User: The target is an HTH marR-type domain-containing protein from Pusillimonas.

Target sequence: MKLDSIFDIYGSPGYLLRRGGQFVTSIFEGLATDAKVTTGQMTVLLAIYFEPGLQQLELASRLNWDEATMGGMIKRLESSGYIERRSSTRSSRGRQIYLTEEGLHLYKKIRPKILQTQRKLLKNLSTEEASTLLFLLSKLLNIETPHFTPETSKAKKSNGK

Starting minibinder: SEEERLEEDLEEARREFREGKITADELVERYEDAADRMSELAAERLKEIEEAALRFPPPEPARAELIEEVRREYRARLMSILWEAYRLMAEAE

The predicted pose of the binder on its target:
């Protein structure tokens, strides 16, 4: 048997990405054992926190979820009192979605666990390695840098061009 | 101008941290409080735009463009605040 003539599954980017996703989920679940929200619910609350007023279809598109899955999630979050939907007289596509005060409170309670998850995920990397990983993952996933760089252009001082 | 006050609060928090007057955890909390307020301001602004559109409806493309611009602006500021908080927490370790 040739050394490395068989494809090295542990060096495969696809395998590593899948295992990385399993790793971060496992870390978060270990920290949030008594949480009253699933990882999926947290993901949607986070999306609404960053982009208030999205409609259900816009949320599904942002998270790359199918519409049925998003619809069920929105119904559960609304029923739990974490989000509210506001009517729009000009839109037949649905209501705009906002966090309630309870939804914001829930997000704030879980946010330390989200942050601790990221720290544990990256603990074996230097600050420079972590920054490089984030940059490369963004390119690989085709996440547009302009969506996440307006802060550098808007907050740029003469010293920080 | 409320956004400017949030920036001033963060500048003060960083100075207090460098002077040893607050811990790294307290600095991160200041950043998170600013982010939470910024998210609330975004929601308030978007609700105001929608309510104004009910009374004086603009053409659909203009309303959609304004909403997207506002959402994009606030999201960028939120991301900047929270990314800085994460970097500060990582450096304190």
């Amino acid at each position: 048997m040739k050394l490395d003539s068989i494809f090295d599954i542990y060096g495969s980017p696809g395998y590593l990405l899948r295992r990385g996703g399993q790793f971060v989920t496992s870390i978060f679940e270990g920290l949030a054992t008594d949480a009253k929200v699933t990882t999926g619910q947290m993901t949607v609350l986070l999306a609404i926190y960053f982009e208030p007023g999205l409609q259900q279809l816009e949320l599904a598109s942002r998270l790359n979820w199918d519409e049925a899955t998003m619809g069920g999630m929105i119904k559960r979050l609304e029923s739990s009192g974490y989000i509210e939907r506001r009517s729009s007289t000009r839109s037949s596509r649905g209501r705009q979605i906002y966090l309630t005060e309870e939804g914001l409170h829930l997000y704030k309670k879980i946010r330390p666990k989200i942050l601790q998850t990221q720290r544990k995920l990256l603990k074996n990397l230097s600050t420079e390695e972590a920054s490089t990983l984030l940059f490369l993952l963004s390119k690989l996933l085709n996440i547009e840098t302009p969506h996440f760089t307006p802060e550098t252009s808007k907050a740029k001082k003469s010293n920080g061009k | 101008s409320e956004e400017e006050r949030l920036e001033e609060d963060l500048e003060e928090a960083r100075r207090e941290f460098r002077e040893g007057k607050i811990t790294a955890d307290e600095l991160v909390e200041r950043y998170e409080d600013a982010a939470d307020r910024m998210s609330e301001l975004a929601a308030e602004r978007l609700k105001e735009i929608e309510e104004a559109a009910l009374r004086f409806p603009p053409p659909e493309p203009a309303r959609a463009e304004l909403i997207e611009e506002v959402r994009r602006e606030y999201r960028a500021r939120l991301m900047s605040i929270l990314w800085e908080a994460y970097r500060l927490m990582a450096e304190a370790e």

Advisor: All structures and binding outcomes here are computed predictions, not measurements.

User: Is the binder swap D36T an improvement over the starting design, our first reference?

Advisor: No, it is predicted to be on par. In binder helix 2, D36 forms a salt bridge with target R111 and hydrogen-bonds to target Y49. Threonine loses the bridge but keeps a bond to Y49. The pose shifts and binder D25 pairs with target R119, which may compensate. The reference stands.

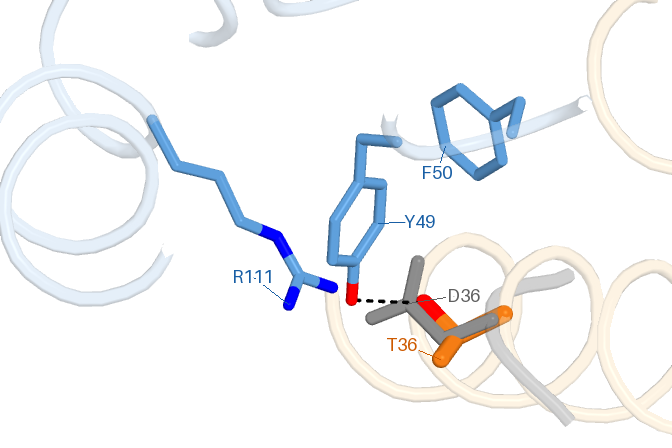
D36T near target Y49, F50 and R111, with the old binder overlaid on the new pose (old side chain gray, new orange, target blue). The close-ups each come from a single predicted structure, whose polar contacts are dashed; the text goes by what most predictions agree on, which may be fewer bonds.

User: Is the mutant with D36I, S39W, K47F and S80H likely to gain or lose affinity?

Advisor: It is predicted to lose a great deal, and is dropped. In helix 2, the binder's D36 and S39 hydrogen-bond to target Y49, and its K47 pairs with target E84. Hydrophobic replacements cannot supply those side-chain bonds, but the mutant has no reliable pose, and no single swap can be blamed.

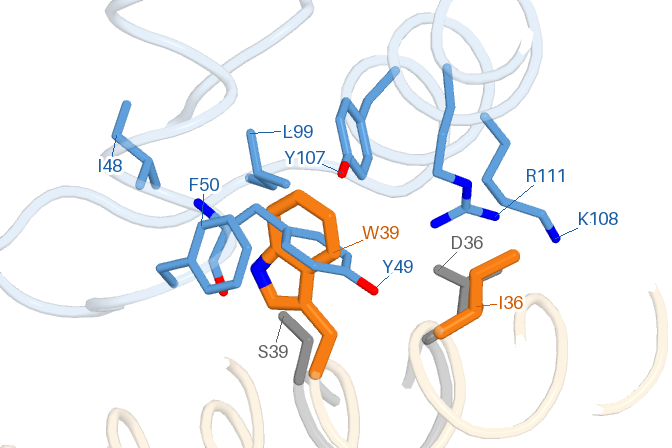
D36I and S39W overlaid on the earlier pose, near target Y49, F50, K108 and R111.

User: Are E32L, K47R, L54F and R71E together likely to hurt the interaction?

Advisor: Yes, badly, according to the prediction, so the reference stays. R71, in binder helix 3, hydrogen-bonds to the backbone of target P52 and G53. Glutamate cannot donate those bonds and might repel target E51. That is only a guess, since helix 2 changes too and the placement is uncertain.

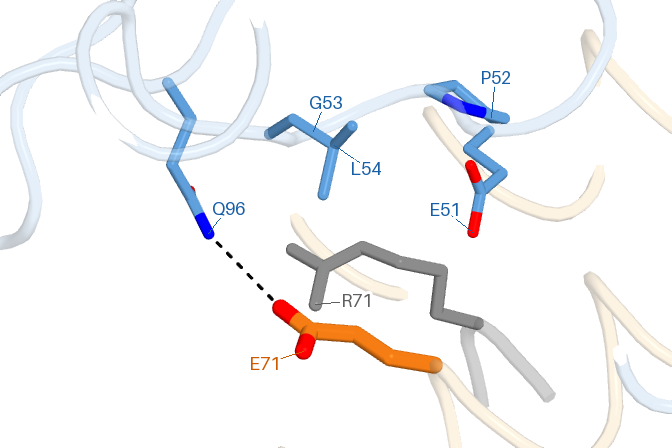
R71E beside target E51, P52, G53 and L54.

User: Does S80D improve on the reference?

Advisor: Yes, it is a predicted improvement and becomes the reference. S80, in binder helix 3, has no stable contact, and aspartate only grazes target H147. The pose shifts, ending a close approach between binder R75 and the like-charged target R62. That may help, but the contacts explain little.

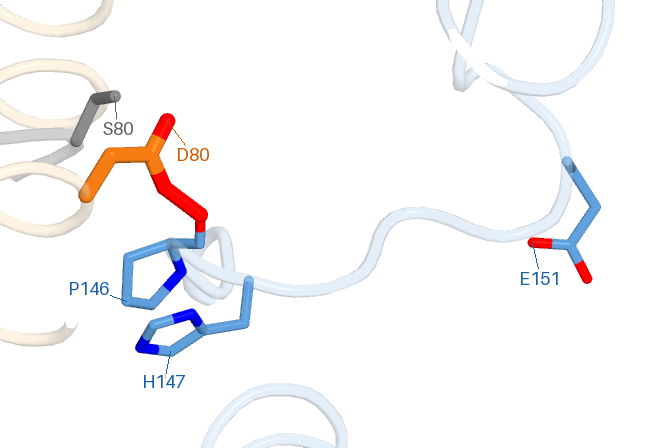
S80D near target P146, H147 and E151.

User: Would R75G gain or lose affinity?

Advisor: A large loss is expected, so it is discarded. R75, in binder helix 3, lies against target E51, whereas glycine hardly reaches target F50. Removing the long side chain probably costs packing, and glycine also tends to destabilize helices.

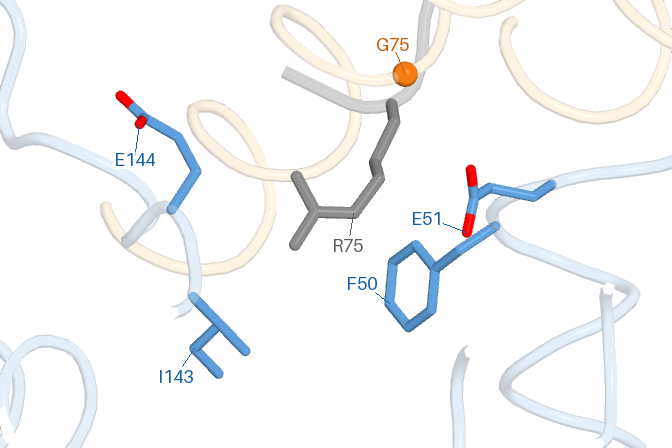
R75G near target F50, E51 and E144.

User: Is E32Q likely to hurt?

Advisor: No, predicted binding stays about the same, and so does the reference. In binder helix 2, glutamine gives up the salt bridge to target R111 but rests against R111 and L115 in a shifted pose. That bridge appears dispensable.

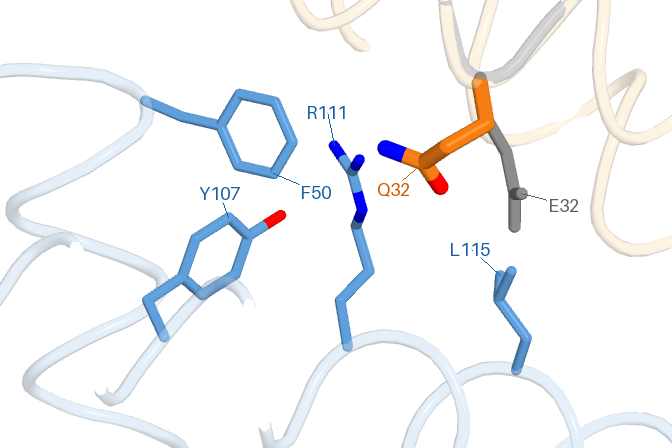
E32Q near target Y107, R111 and L115, with the old binder overlaid on the new pose.

User: Is R72N an improvement?

Advisor: No, it is modelled as level with the reference and is not kept. R72, in binder helix 3, has no lasting partner here and asparagine only brushes target E51, so little changes.

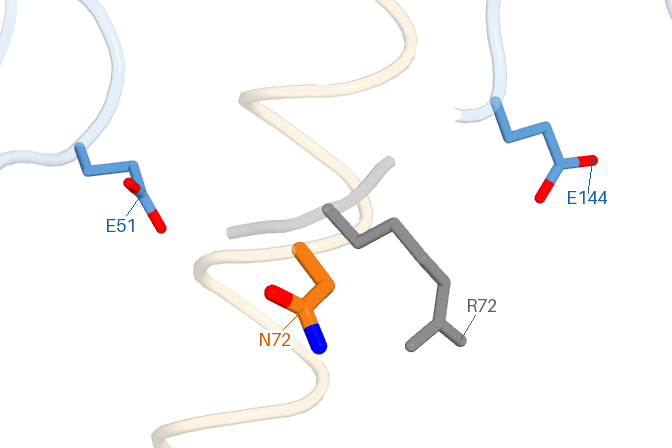
R72N near target E51 and E144.

User: Which way does K47E move affinity?

Advisor: Sharply down, in the prediction, so K47 stays. This lysine in binder helix 2 pairs with target E84 and lies across target R86 and Y98. Glutamate bridges to R86 instead, but the other contacts vanish, as does binder E51's own bridge to R86. The new pairing seemingly cannot repay those losses.

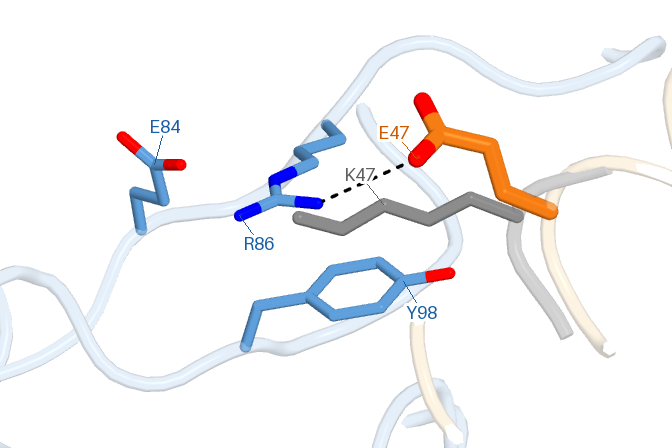
K47E beside target E84, R86 and Y98.

User: Does R63L harm the interaction?

Advisor: No, it is predicted to help, and this mutant is the new reference. R63, in binder helix 3, makes no consistent contact, while leucine nestles against target R93. An arginine's hydrocarbon stem can support such packing, and removing a positive charge near target R90 and R93 may also help.

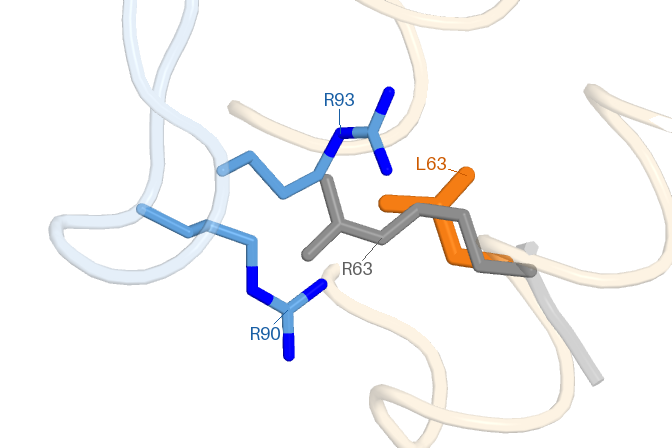
R63L near target R90 and R93.

User: Is A42W better than the reference?

Advisor: No, it is a large predicted step backward and is set aside. Both side chains touch target P52 from binder helix 2, but with tryptophan the pose moves and binder A43 leaves target P52 and Y98. The ring is probably too bulky here.

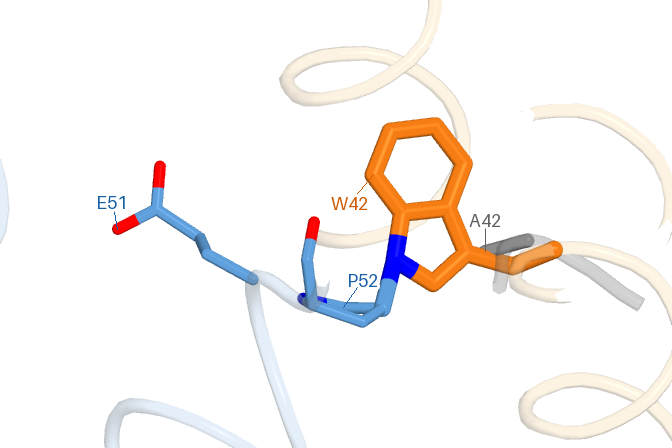
A42W beside target E51 and P52.

User: Should R18N gain or lose affinity?

Advisor: Likely neither; predicted affinity holds, and the reference is unchanged. Neither residue engages the target from this position in binder helix 1.

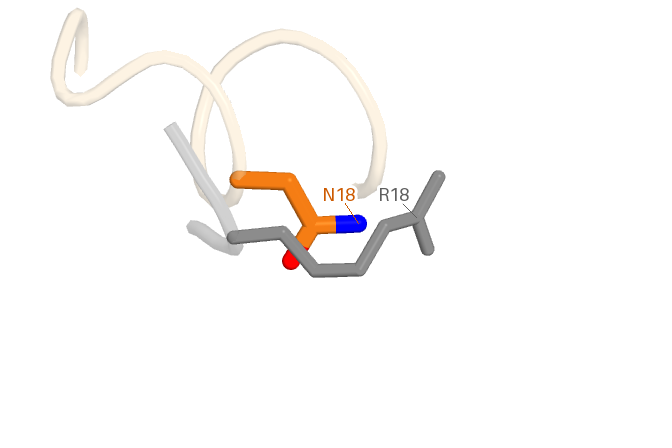
R18N, with no target residue close enough to draw.

User: Would E40L, A64D, W83N and Y86V hurt?

Advisor: No, the modelled interaction is about as strong, and the mutant is not adopted. In binder helix 3, W83 gives up its packing on target L134 and F148, and Y86 its packing on target Q118, R119 and L122. Binder D64 gains a salt bridge with target R93, while binder position 40 still touches target L104. Gains and losses may cancel in the shifted pose.

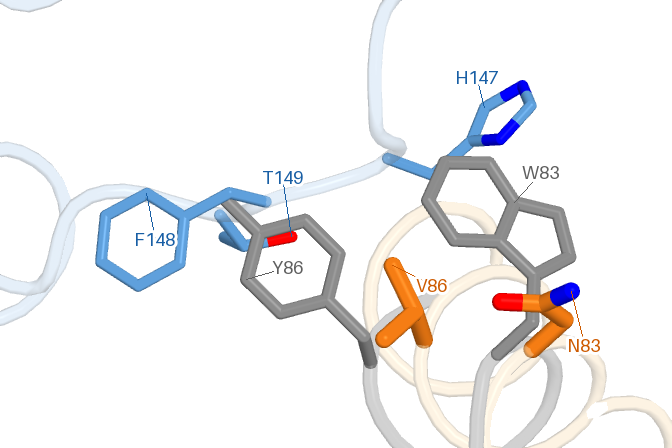
Y86V and W83N near target H147, F148 and T149, with the old binder overlaid on the new pose.

User: Do E32R, D80Q, W83F and E93V improve on the reference?

Advisor: No, the prediction is far worse, so none is kept. Binder R32 hydrogen-bonds to target Y107 but brings positive charge beside target R111, and binder V93, at the chain's end, loses the salt bridge to target R119. Binder Q80 and F83 meet target P146 as the pose shifts. The charge changes are plausible causes, though neither is isolated.

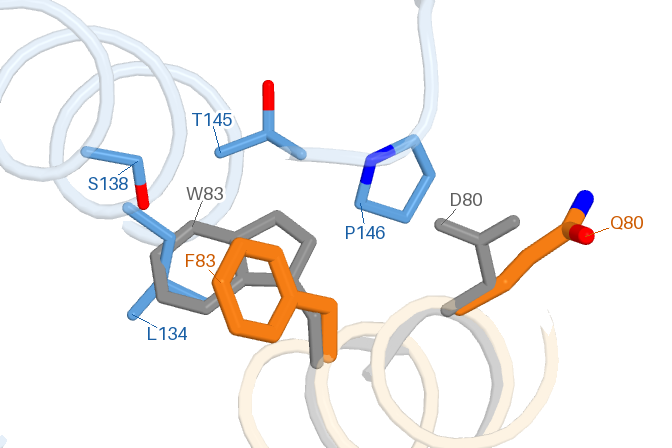
W83F and D80Q near target L134 and P146, with the old binder overlaid on the new pose.

User: Is affinity likely to rise or fall with E51P, P57H, E60Y and A64E?

Advisor: It is expected to fall, and the reference stays. Binder position 51 loses its salt bridge to target R86, and proline may distort helix 2. In binder helix 3, Y60 merely leans on target R90, where glutamate formed a salt bridge and also hydrogen-bonded to target S92. Binder E64 pairs with target R93, apparently too little to compensate, and H57, in a binder loop, finds no partner.

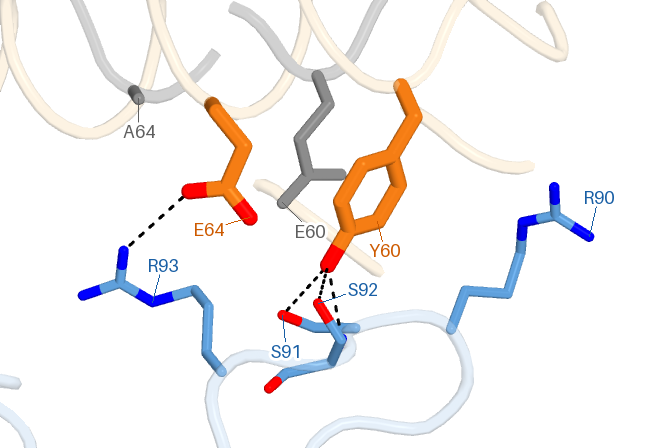
E60Y and A64E beside target R90, S91, S92 and R93.

User: Are A43I, L54E, Y86N and R87I likely to hurt?

Advisor: No, they should help, by prediction, and all enter the reference. In binder helix 3, N86 replaces tyrosine's packing alone with a fit that includes hydrogen bonds to target R119 and the backbone of target L115, while I87 settles against target E151. In binder helix 2, I43 keeps the contact with target P52 and Y98, and E54 with target T89. The pose shifts, and the credit cannot be divided.

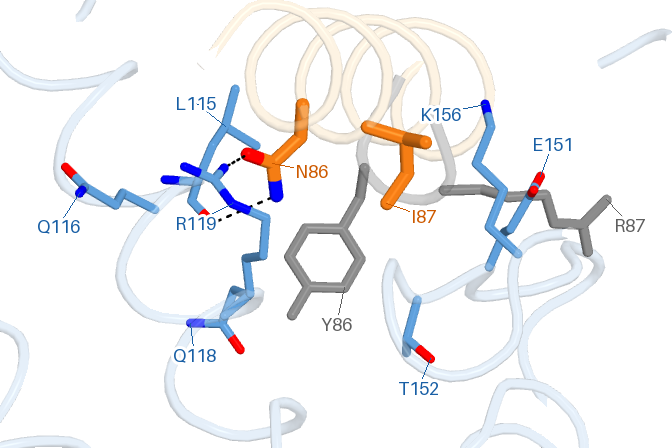
Y86N and R87I near target L115, R119 and E151.

User: Is N86D an improvement?

Advisor: No, it is predicted to be far worse, so N86 stays. In binder helix 3, aspartate gains a salt bridge with target R119 but loses asparagine's hydrogen bonds. Unlike the amide, it cannot donate to a backbone carbonyl, which suggests that the bond to target L115 matters more than the added charge.

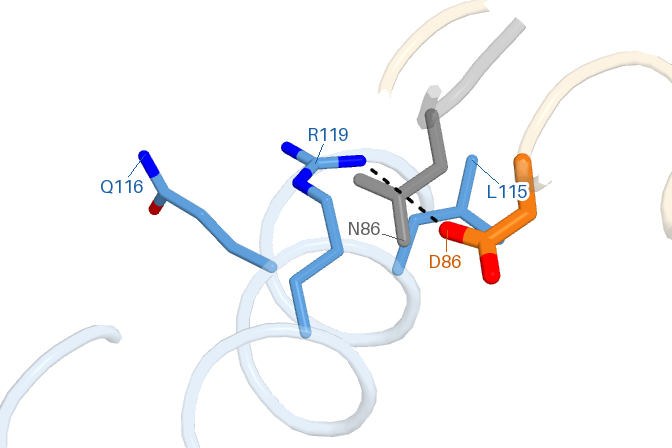
N86D beside target L115, Q116 and R119.

User: Which design is best overall, and what does this target want?

Advisor: The best carries A43I, L54E, R63L, S80D, Y86N and R87I. It is predicted to bind far better than the start, with a confidently modelled interface.

Final sequence: SEEERLEEDLEEARREFREGKITADELVERYEDAADRMSELAIERLKEIEEAAERFPPPEPALAELIEEVRREYRARLMDILWEANILMAEAE

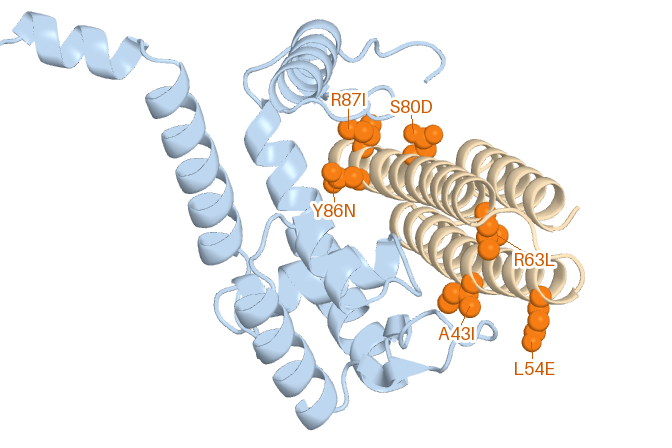
The final complex, with the target pale blue, the binder pale orange and changed side chains as orange spheres.

The predictions favor a hydrophobic patch, binder L78, M79 and L82, over target F50, flanked by hydrogen bonds from binder D36 and S39 to target Y49 and from binder R71 to the backbone of target P52 and G53. They favor a long side chain at binder 75 against target E51, and a neutral amide over an acid at binder 86, by target L115 and R119. Near target R90, the favored binder has an acid at 60 and leucine at 63, and it carries aspartate at 80 against target F148.

The binder's salt bridges from 32 and 36 look individually negotiable. The predictions argue against bulk at binder 42, glycine at 75, charge reversal at 47, and trading several existing contacts for a new salt bridge.